Interviewer: Which surface does this minibinder cover on its target, a DUF1569 domain-containing protein?

Target sequence: MNSLFNTDTQADIIKRINNLHEKSQPKWGTMDVGQMLTHCQKPLEVANGNLELNTQIGFAKKLMFKLFKPVMYNDKPWQKNLGTVKEFRITDTHEFHAEKDKLVHIINEFSTKKNKQDWPAHPMFGTFNTEQWGKMQYKHLDHHLTQFGV

Starting binder: SKAASIAKIIRLFKRAVANPYDPDIVQEFVDYVLEQDEVDGLDDEEFEVEEEEATDEEYDNVNRLLNAVMKKDGYQ

Predicted starting complex, target first:
Amino acid sequence: MNSLFNTDTQADIIKRINNLHEKSQPKWGTMDVGQMLTHCQKPLEVANGNLELNTQIGFAKKLMFKLFKPVMYNDKPWQKNLGTVKEFRITDTHEFHAEKDKLVHIINEFSTKKNKQDWPAHPMFGTFNTEQWGKMQYKHLDHHLTQFGV
Amino acid sequence: SKAASIAKIIRLFKRAVANPYDPDIVQEFVDYVLEQDEVDGLDDEEFEVEEEEATDEEYDNVNRLLNAVMKKDGYQ
Repeated sequence: MNSLFNTDTQADIIKRINNLHEKSQPKWGTMDVGQMLTHCQKPLEVANGNLELNTQIGFAKKLMFKLFKPVMYNDKPWQKNLGTVKEFRITDTHEFHAEKDKLVHIINEFSTKKNKQDWPAHPMFGTFNTEQWGKMQYKHLDHHLTQFGV
Repeated sequence: SKAASIAKIIRLFKRAVANPYDPDIVQEFVDYVLEQDEVDGLDDEEFEVEEEEATDEEYDNVNRLLNAVMKKDGYQ
């Protein structure tokens, strides 16, 4: 249901993005709106094959993250201030209008991949199928849009 | 052994999920994973974990535990 591959869901996400403005303030966390827009692009870049992460984690962490895998795509909202991999952490200044336009474009690009079968492995959680990718990208976008009150 | 480590990680995970507000139980799980990760290094061996149906309460506890683990290990 809540998948970025669903046309109505995608339209809602884009409408919420267009309700942001340069001075939008987060309800929690430390990112400004430009940083949030850049951050939201990173998992989509991984899914599209435009960003490869060389995360080296040991066996115990791999097992632990496999135990958590369903959290990434189930219908339950993430907790506030959920952590992220350091490669997705954004600490420098990012221009709002440019990052908003980029995010909308990469969301549209991702949505064309409903029939993709060869998804890259997630750096922490491993392999997801197409349905799981769509749900996970929605959860991520929904989480941060909610963080910014839209 | 790796099999023993797997069994303990799963046992500690289930206990932490059942007791998500007990800091000692949560800390025992986190510490064991981090200790085993340093010892095992970059082991490429794949391990499959059977997925089980969980209640809404269990998923909420798993969600909370994941956040605690991410903060402890320096993921933000």

Designer: It covers a largely hydrophobic helical stretch, including target Phe59, Leu63, Met64, Leu67 and Phe68, along with flanking lysines and nearby loops. All structures and outcomes here are computed, and none has been confirmed by experiment.

Interviewer: What does I6F do in the binder's first helix?

Designer: It makes no appreciable difference in silico. Phenylalanine lies against target Phe59 and Leu63 as isoleucine does, so the larger hydrophobe seems to add little. The start remains the running best.

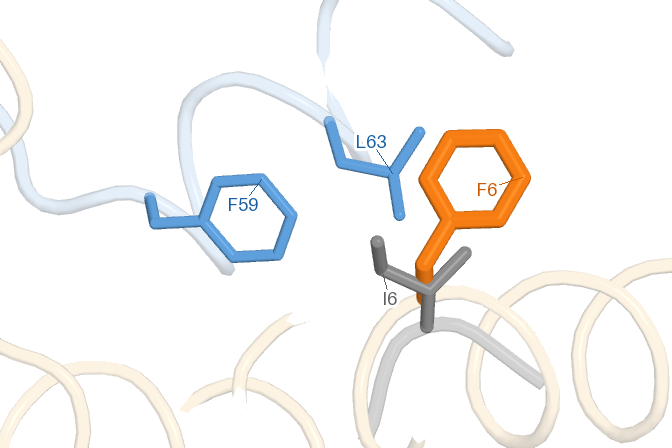
I6F is shown with the old side chain gray, the new one orange, and target Phe59 and Leu63 blue. These views use one predicted model apiece and draw its polar contacts as dashes; some don't hold up in repeat predictions, and the text doesn't count them.

Interviewer: And Q36M, in the second helix?

Designer: Predicted binding stays level, so glutamine remains. It grazes target Ala60, while methionine grazes both Ala60 and Phe59, probably burying too little surface to matter.

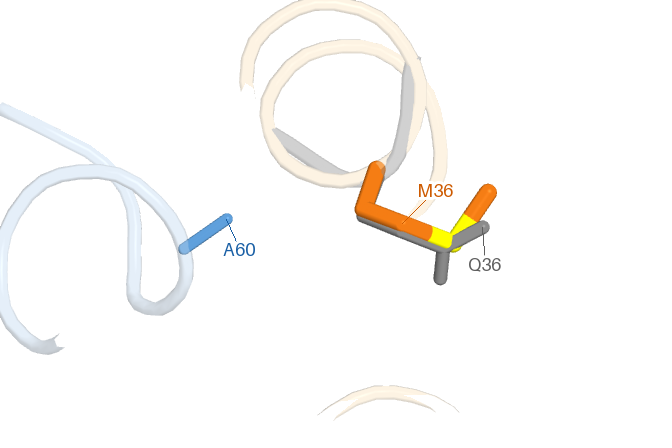
Q36M appears beside target Ala60.

Interviewer: How does the loop edit F47V fare?

Designer: It ties with the running best and is set aside. Both side chains contact target Leu63, suggesting that the aromatic ring is dispensable.

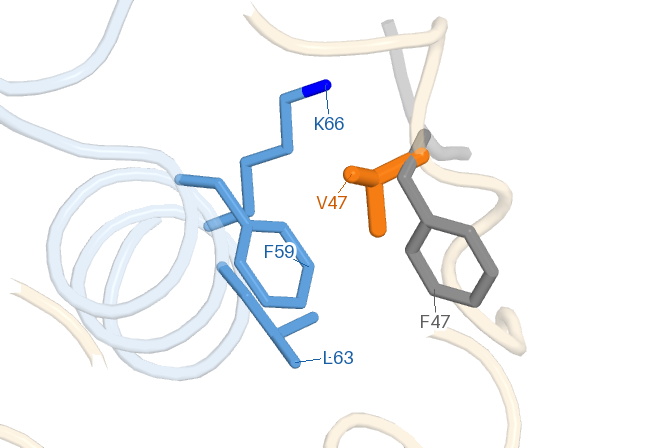
F47V is drawn with target Phe59, Leu63 and Lys66.

Interviewer: What about N63Q, in the third helix?

Designer: Modelled binding is about the same, and asparagine stays. Glutamine keeps the hydrogen bond to target Pro77's backbone, adds one to Gln79's, and reaches target Val71 and Trp78. Binder Leu66 and Val69 lose hydrophobic contacts, however, which may offset those gains.

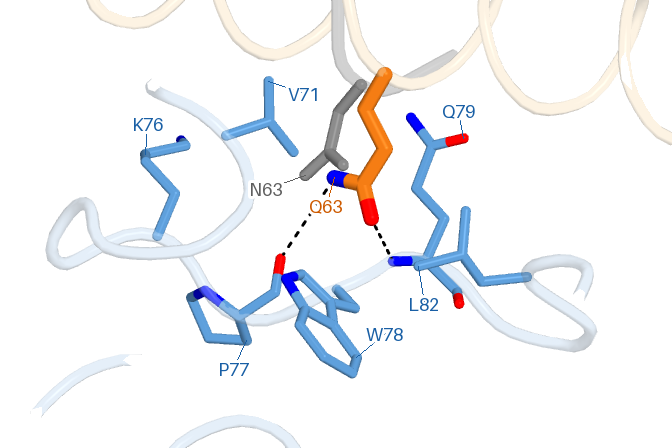
N63Q is shown among target Val71, Pro77, Trp78 and Gln79.

Interviewer: What happens with V62Q, next door?

Designer: It outperforms the start in silico and becomes the running best. Valine rests against target Phe68 and Val71, whereas glutamine only brushes them and Pro70, so the local contacts don't explain the gain. Rearranged salt bridges may contribute: binder Glu51 and Asp60 now pair with target Lys69 and Lys76, although binder Asp37 and Asp56 lose theirs.

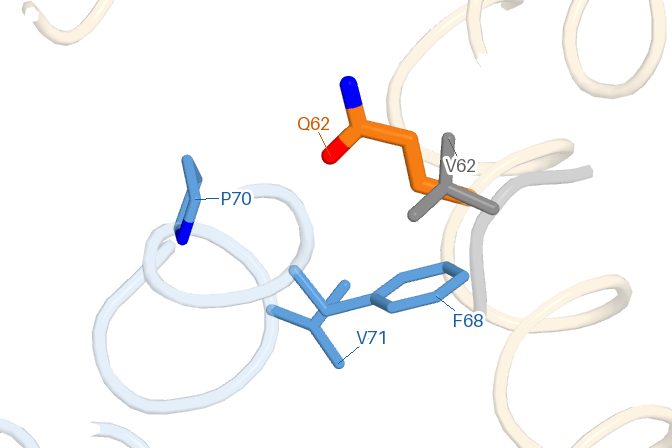
V62Q appears with target Phe68, Pro70 and Val71.

Interviewer: With that carried forward, what does D37A do in the second helix?

Designer: It leaves predicted binding essentially unchanged, and aspartate stays. Alanine still touches target Lys61 but gives up hydrogen bonds to the backbone of Gly58 and Lys61. New contacts, including binder Ile10 with target Leu63, may compensate.

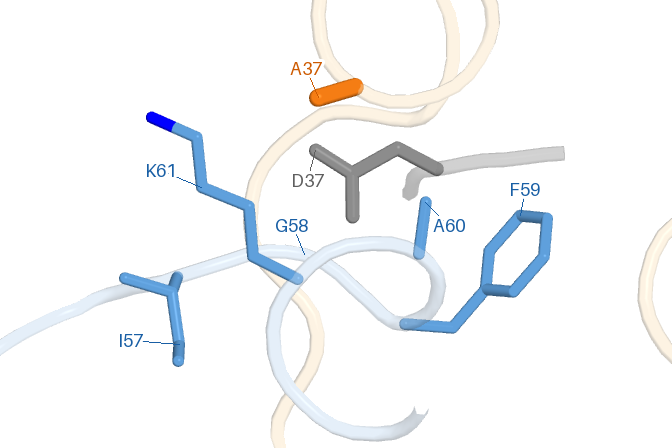
D37A is drawn beside target Gly58, Phe59, Ala60 and Lys61.

Interviewer: And I9K, in the first helix?

Designer: This variant underperforms by a wide margin in silico and is dropped. Isoleucine nestles against target Ala60 and Leu63. With lysine, the prediction cannot place the binder reliably, so there are no new contacts to read. The likely cost is burying a charge in a hydrophobic patch.

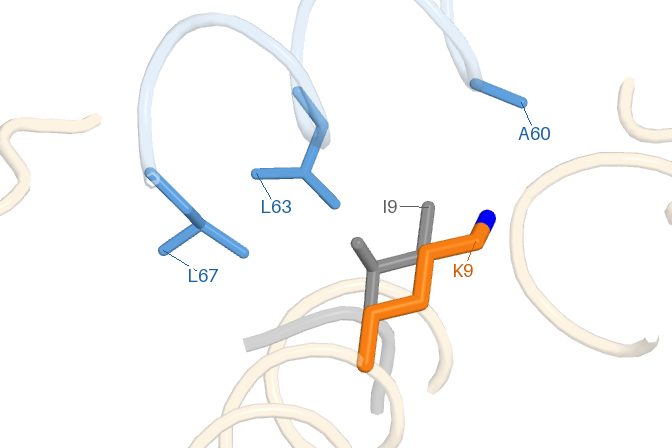
I9K is shown with target Ala60, Leu63 and Leu67.

Interviewer: How does L34I compare, in the second helix?

Designer: It matches the running best and isn't kept. Leucine only skims target Lys61, and isoleucine has no consistent target contact, so little seems to be at stake in this swap.

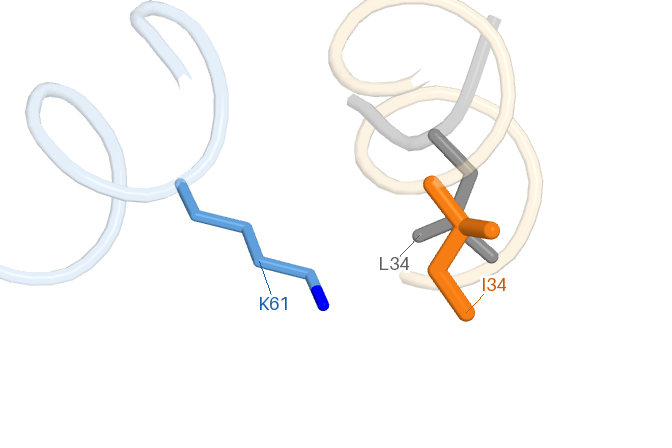
L34I appears with target Lys61.

Interviewer: What about R64I, in the third helix?

Designer: It is predicted to boost binding and joins V62Q in the running best. Both side chains merely graze target Gln79, so direct contact offers no explanation. Removing a positive charge near a lysine-rich surface may help. Elsewhere, binder Asp37 gains a hydrogen bond to target Phe59's backbone, and binder Tyr59 meets target Lys76.

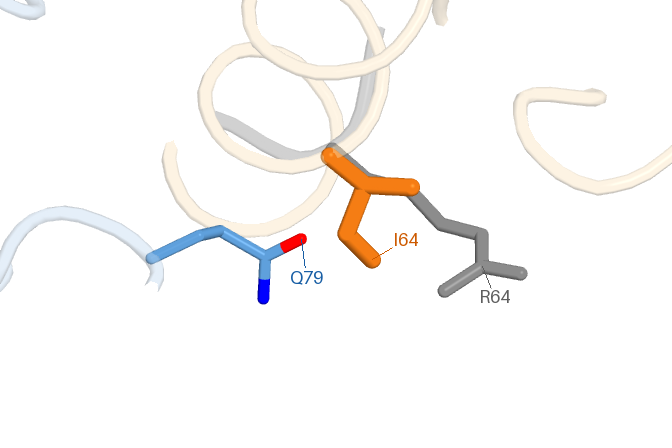
R64I is drawn beside target Gln79.

Interviewer: How does F47V behave on this background?

Designer: It comes out even in silico and is left out. Here phenylalanine contacts target Phe59 and Lys62. Valine keeps the former, and a backbone hydrogen bond forms with target Lys66, apparently a fair exchange.

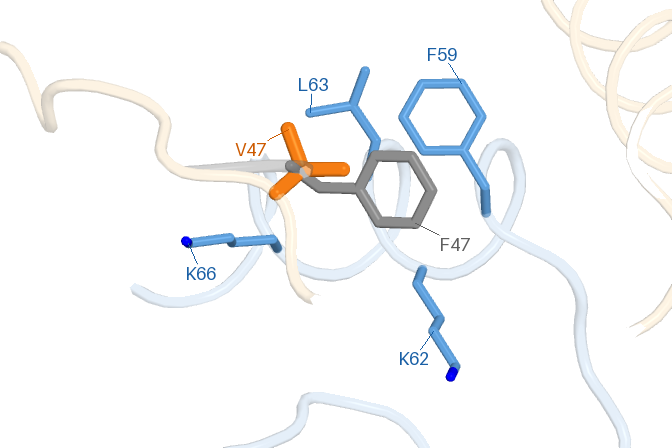
F47V is shown with target Phe59, Lys62, Leu63 and Lys66.

Interviewer: And F47I?

Designer: Predicted binding again holds steady, so phenylalanine stays. Isoleucine makes valine's contacts and also reaches target Leu63. The loop seems to accommodate hydrophobes of several sizes.

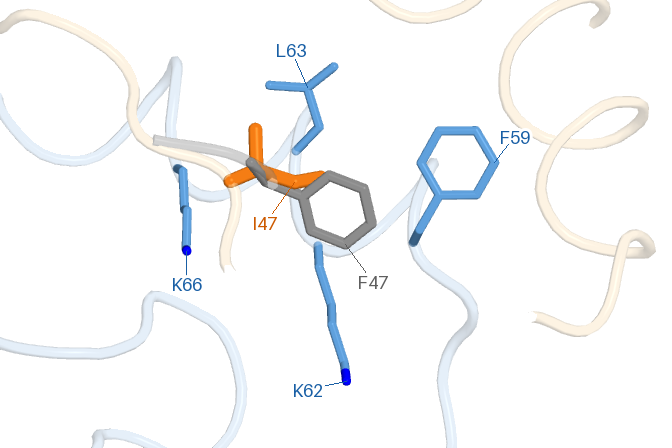
F47I appears among target Phe59, Lys62, Leu63 and Lys66.

Interviewer: What does D73M do at the end of the third helix?

Designer: It outperforms the running best in silico and is carried forward. Aspartate forms a salt bridge with target Lys61, while methionine lies against target Met64. Extending the hydrophobic interface plausibly pays more than a charge pair that competes with water.

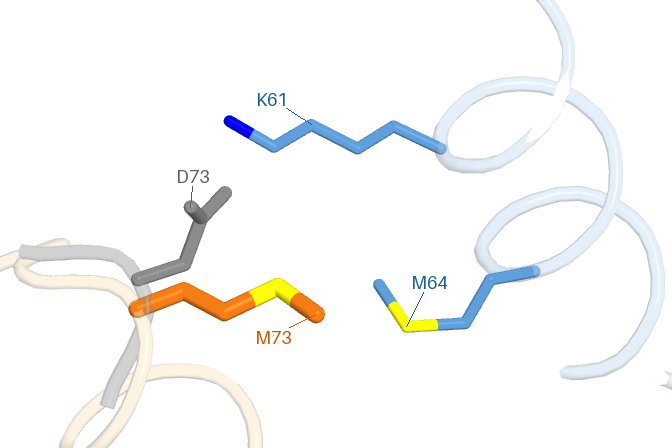
D73M is drawn with target Lys61 and Met64.

Interviewer: With methionine in place, where does F47V rank?

Designer: It ranks alongside the running best and isn't adopted. Either residue touches target Phe59 and makes the backbone hydrogen bond to target Lys66, an interaction that needs no ring.

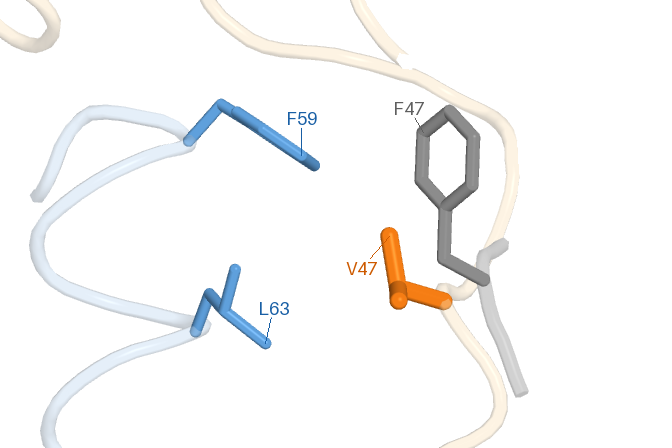
F47V is shown beside target Phe59 and Leu63.

Interviewer: What about Y59Q, in the third helix?

Designer: Computed binding is much the same, and tyrosine remains. It contacts target Pro70 and Lys76, whereas glutamine keeps only Lys76, suggesting that the proline contact contributes little.

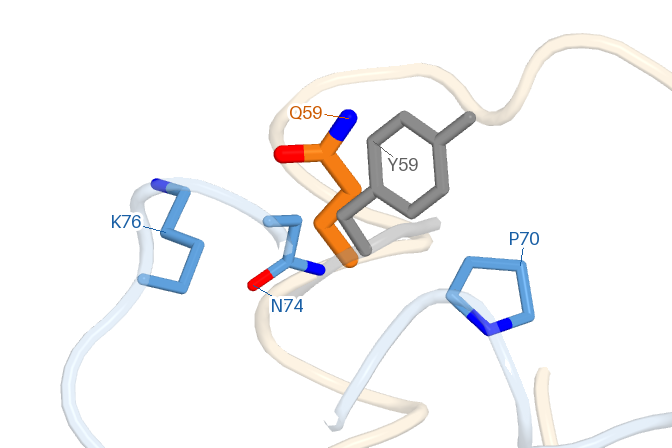
Y59Q appears with target Pro70, Asn74 and Lys76.

Interviewer: How does L34W fare, back in the second helix?

Designer: It is predicted to diminish binding and is dropped. Tryptophan presses against target Lys61 and Met64, where leucine hardly reaches Lys61. But binder Phe29, Asp43 and Val49 lose their respective contacts with target Phe68, Phe59 and Leu63. Since isoleucine is tolerated here, the ring's bulk may be shifting the fit.

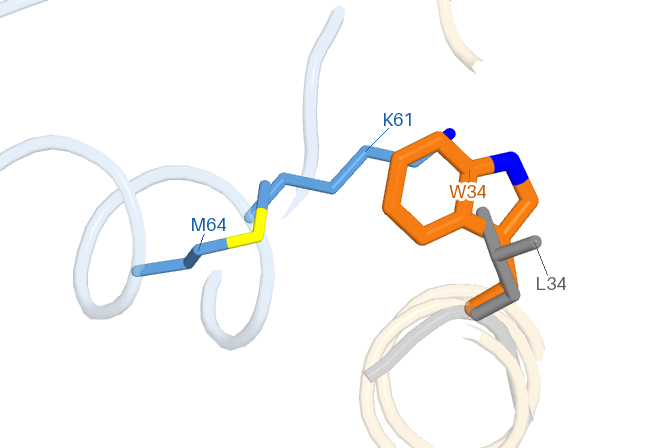
L34W is drawn beside target Lys61 and Met64.

Interviewer: And D56W, in the third helix?

Designer: That variant underperforms in silico, so aspartate stays. In the running best it forms a salt bridge with target Lys76. Tryptophan lies against target Asp75 and Lys76 without pairing charges, and the same contacts disappear elsewhere as with L34W. Either loss could be responsible.

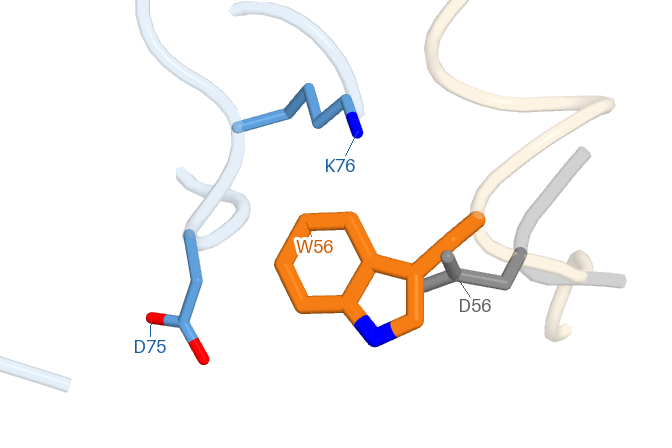
D56W is shown with target Asp75 and Lys76.

Interviewer: What does K2W do at the start of the first helix?

Designer: It has no clear effect on predicted binding and isn't kept. Both side chains lean on target Phe59, and lysine's hydrocarbon stem may already supply enough contact.

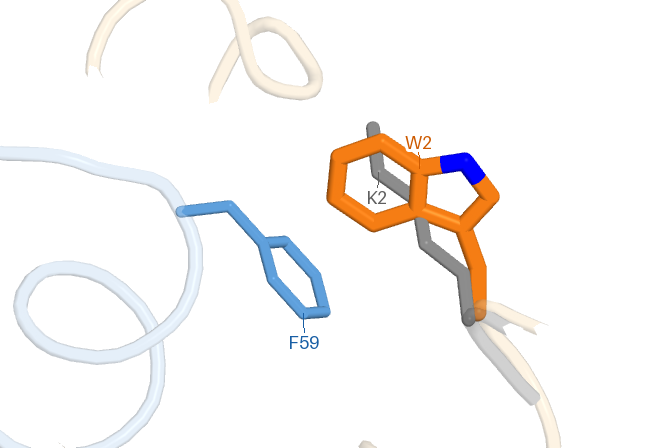
K2W appears beside target Phe59.

Interviewer: Which design ranks highest overall?

Designer: The V62Q/R64I/D73M variant, which far outperforms the start in silico and has a confidently predicted interface.

Final binder: SKAASIAKIIRLFKRAVANPYDPDIVQEFVDYVLEQDEVDGLDDEEFEVEEEEATDEEYDNQNILLNAVMKKMGYQ

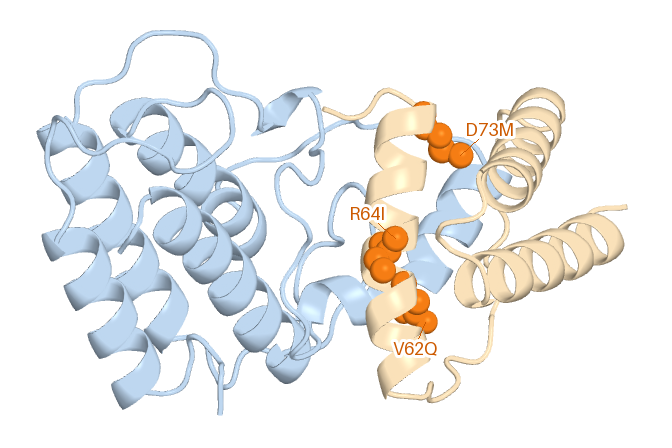
The whole final complex shows the target in pale blue and the binder in pale orange, with the V62Q/R64I/D73M side chains as orange spheres.

Interviewer: So what does this target want from a binder?

Designer: The predictions favor a hydrophobic face over the target's helical stretch. Binder Ile6, Ile9, Ile10 and Phe13 cover target Phe59, Ala60, Leu63 and Leu67, while binder Phe29, Val33, Leu65, Leu66 and Met73 cover target Met64 and Phe68. Around that core, binder Glu51, Asp56 and Asp60 pair with target lysines. Binder Asp37 hydrogen-bonds to the target backbone, though alanine does about as well.

On the binder, the predictions prefer glutamine to valine at 62, isoleucine to arginine at 64, and methionine to aspartate at 73, with only the last offering a direct contact as a likely reason. Position 47 accepts phenylalanine, valine or isoleucine. They argue against lysine at 9 and tryptophan at 34 or 56, where added local contact comes with losses elsewhere in the interface.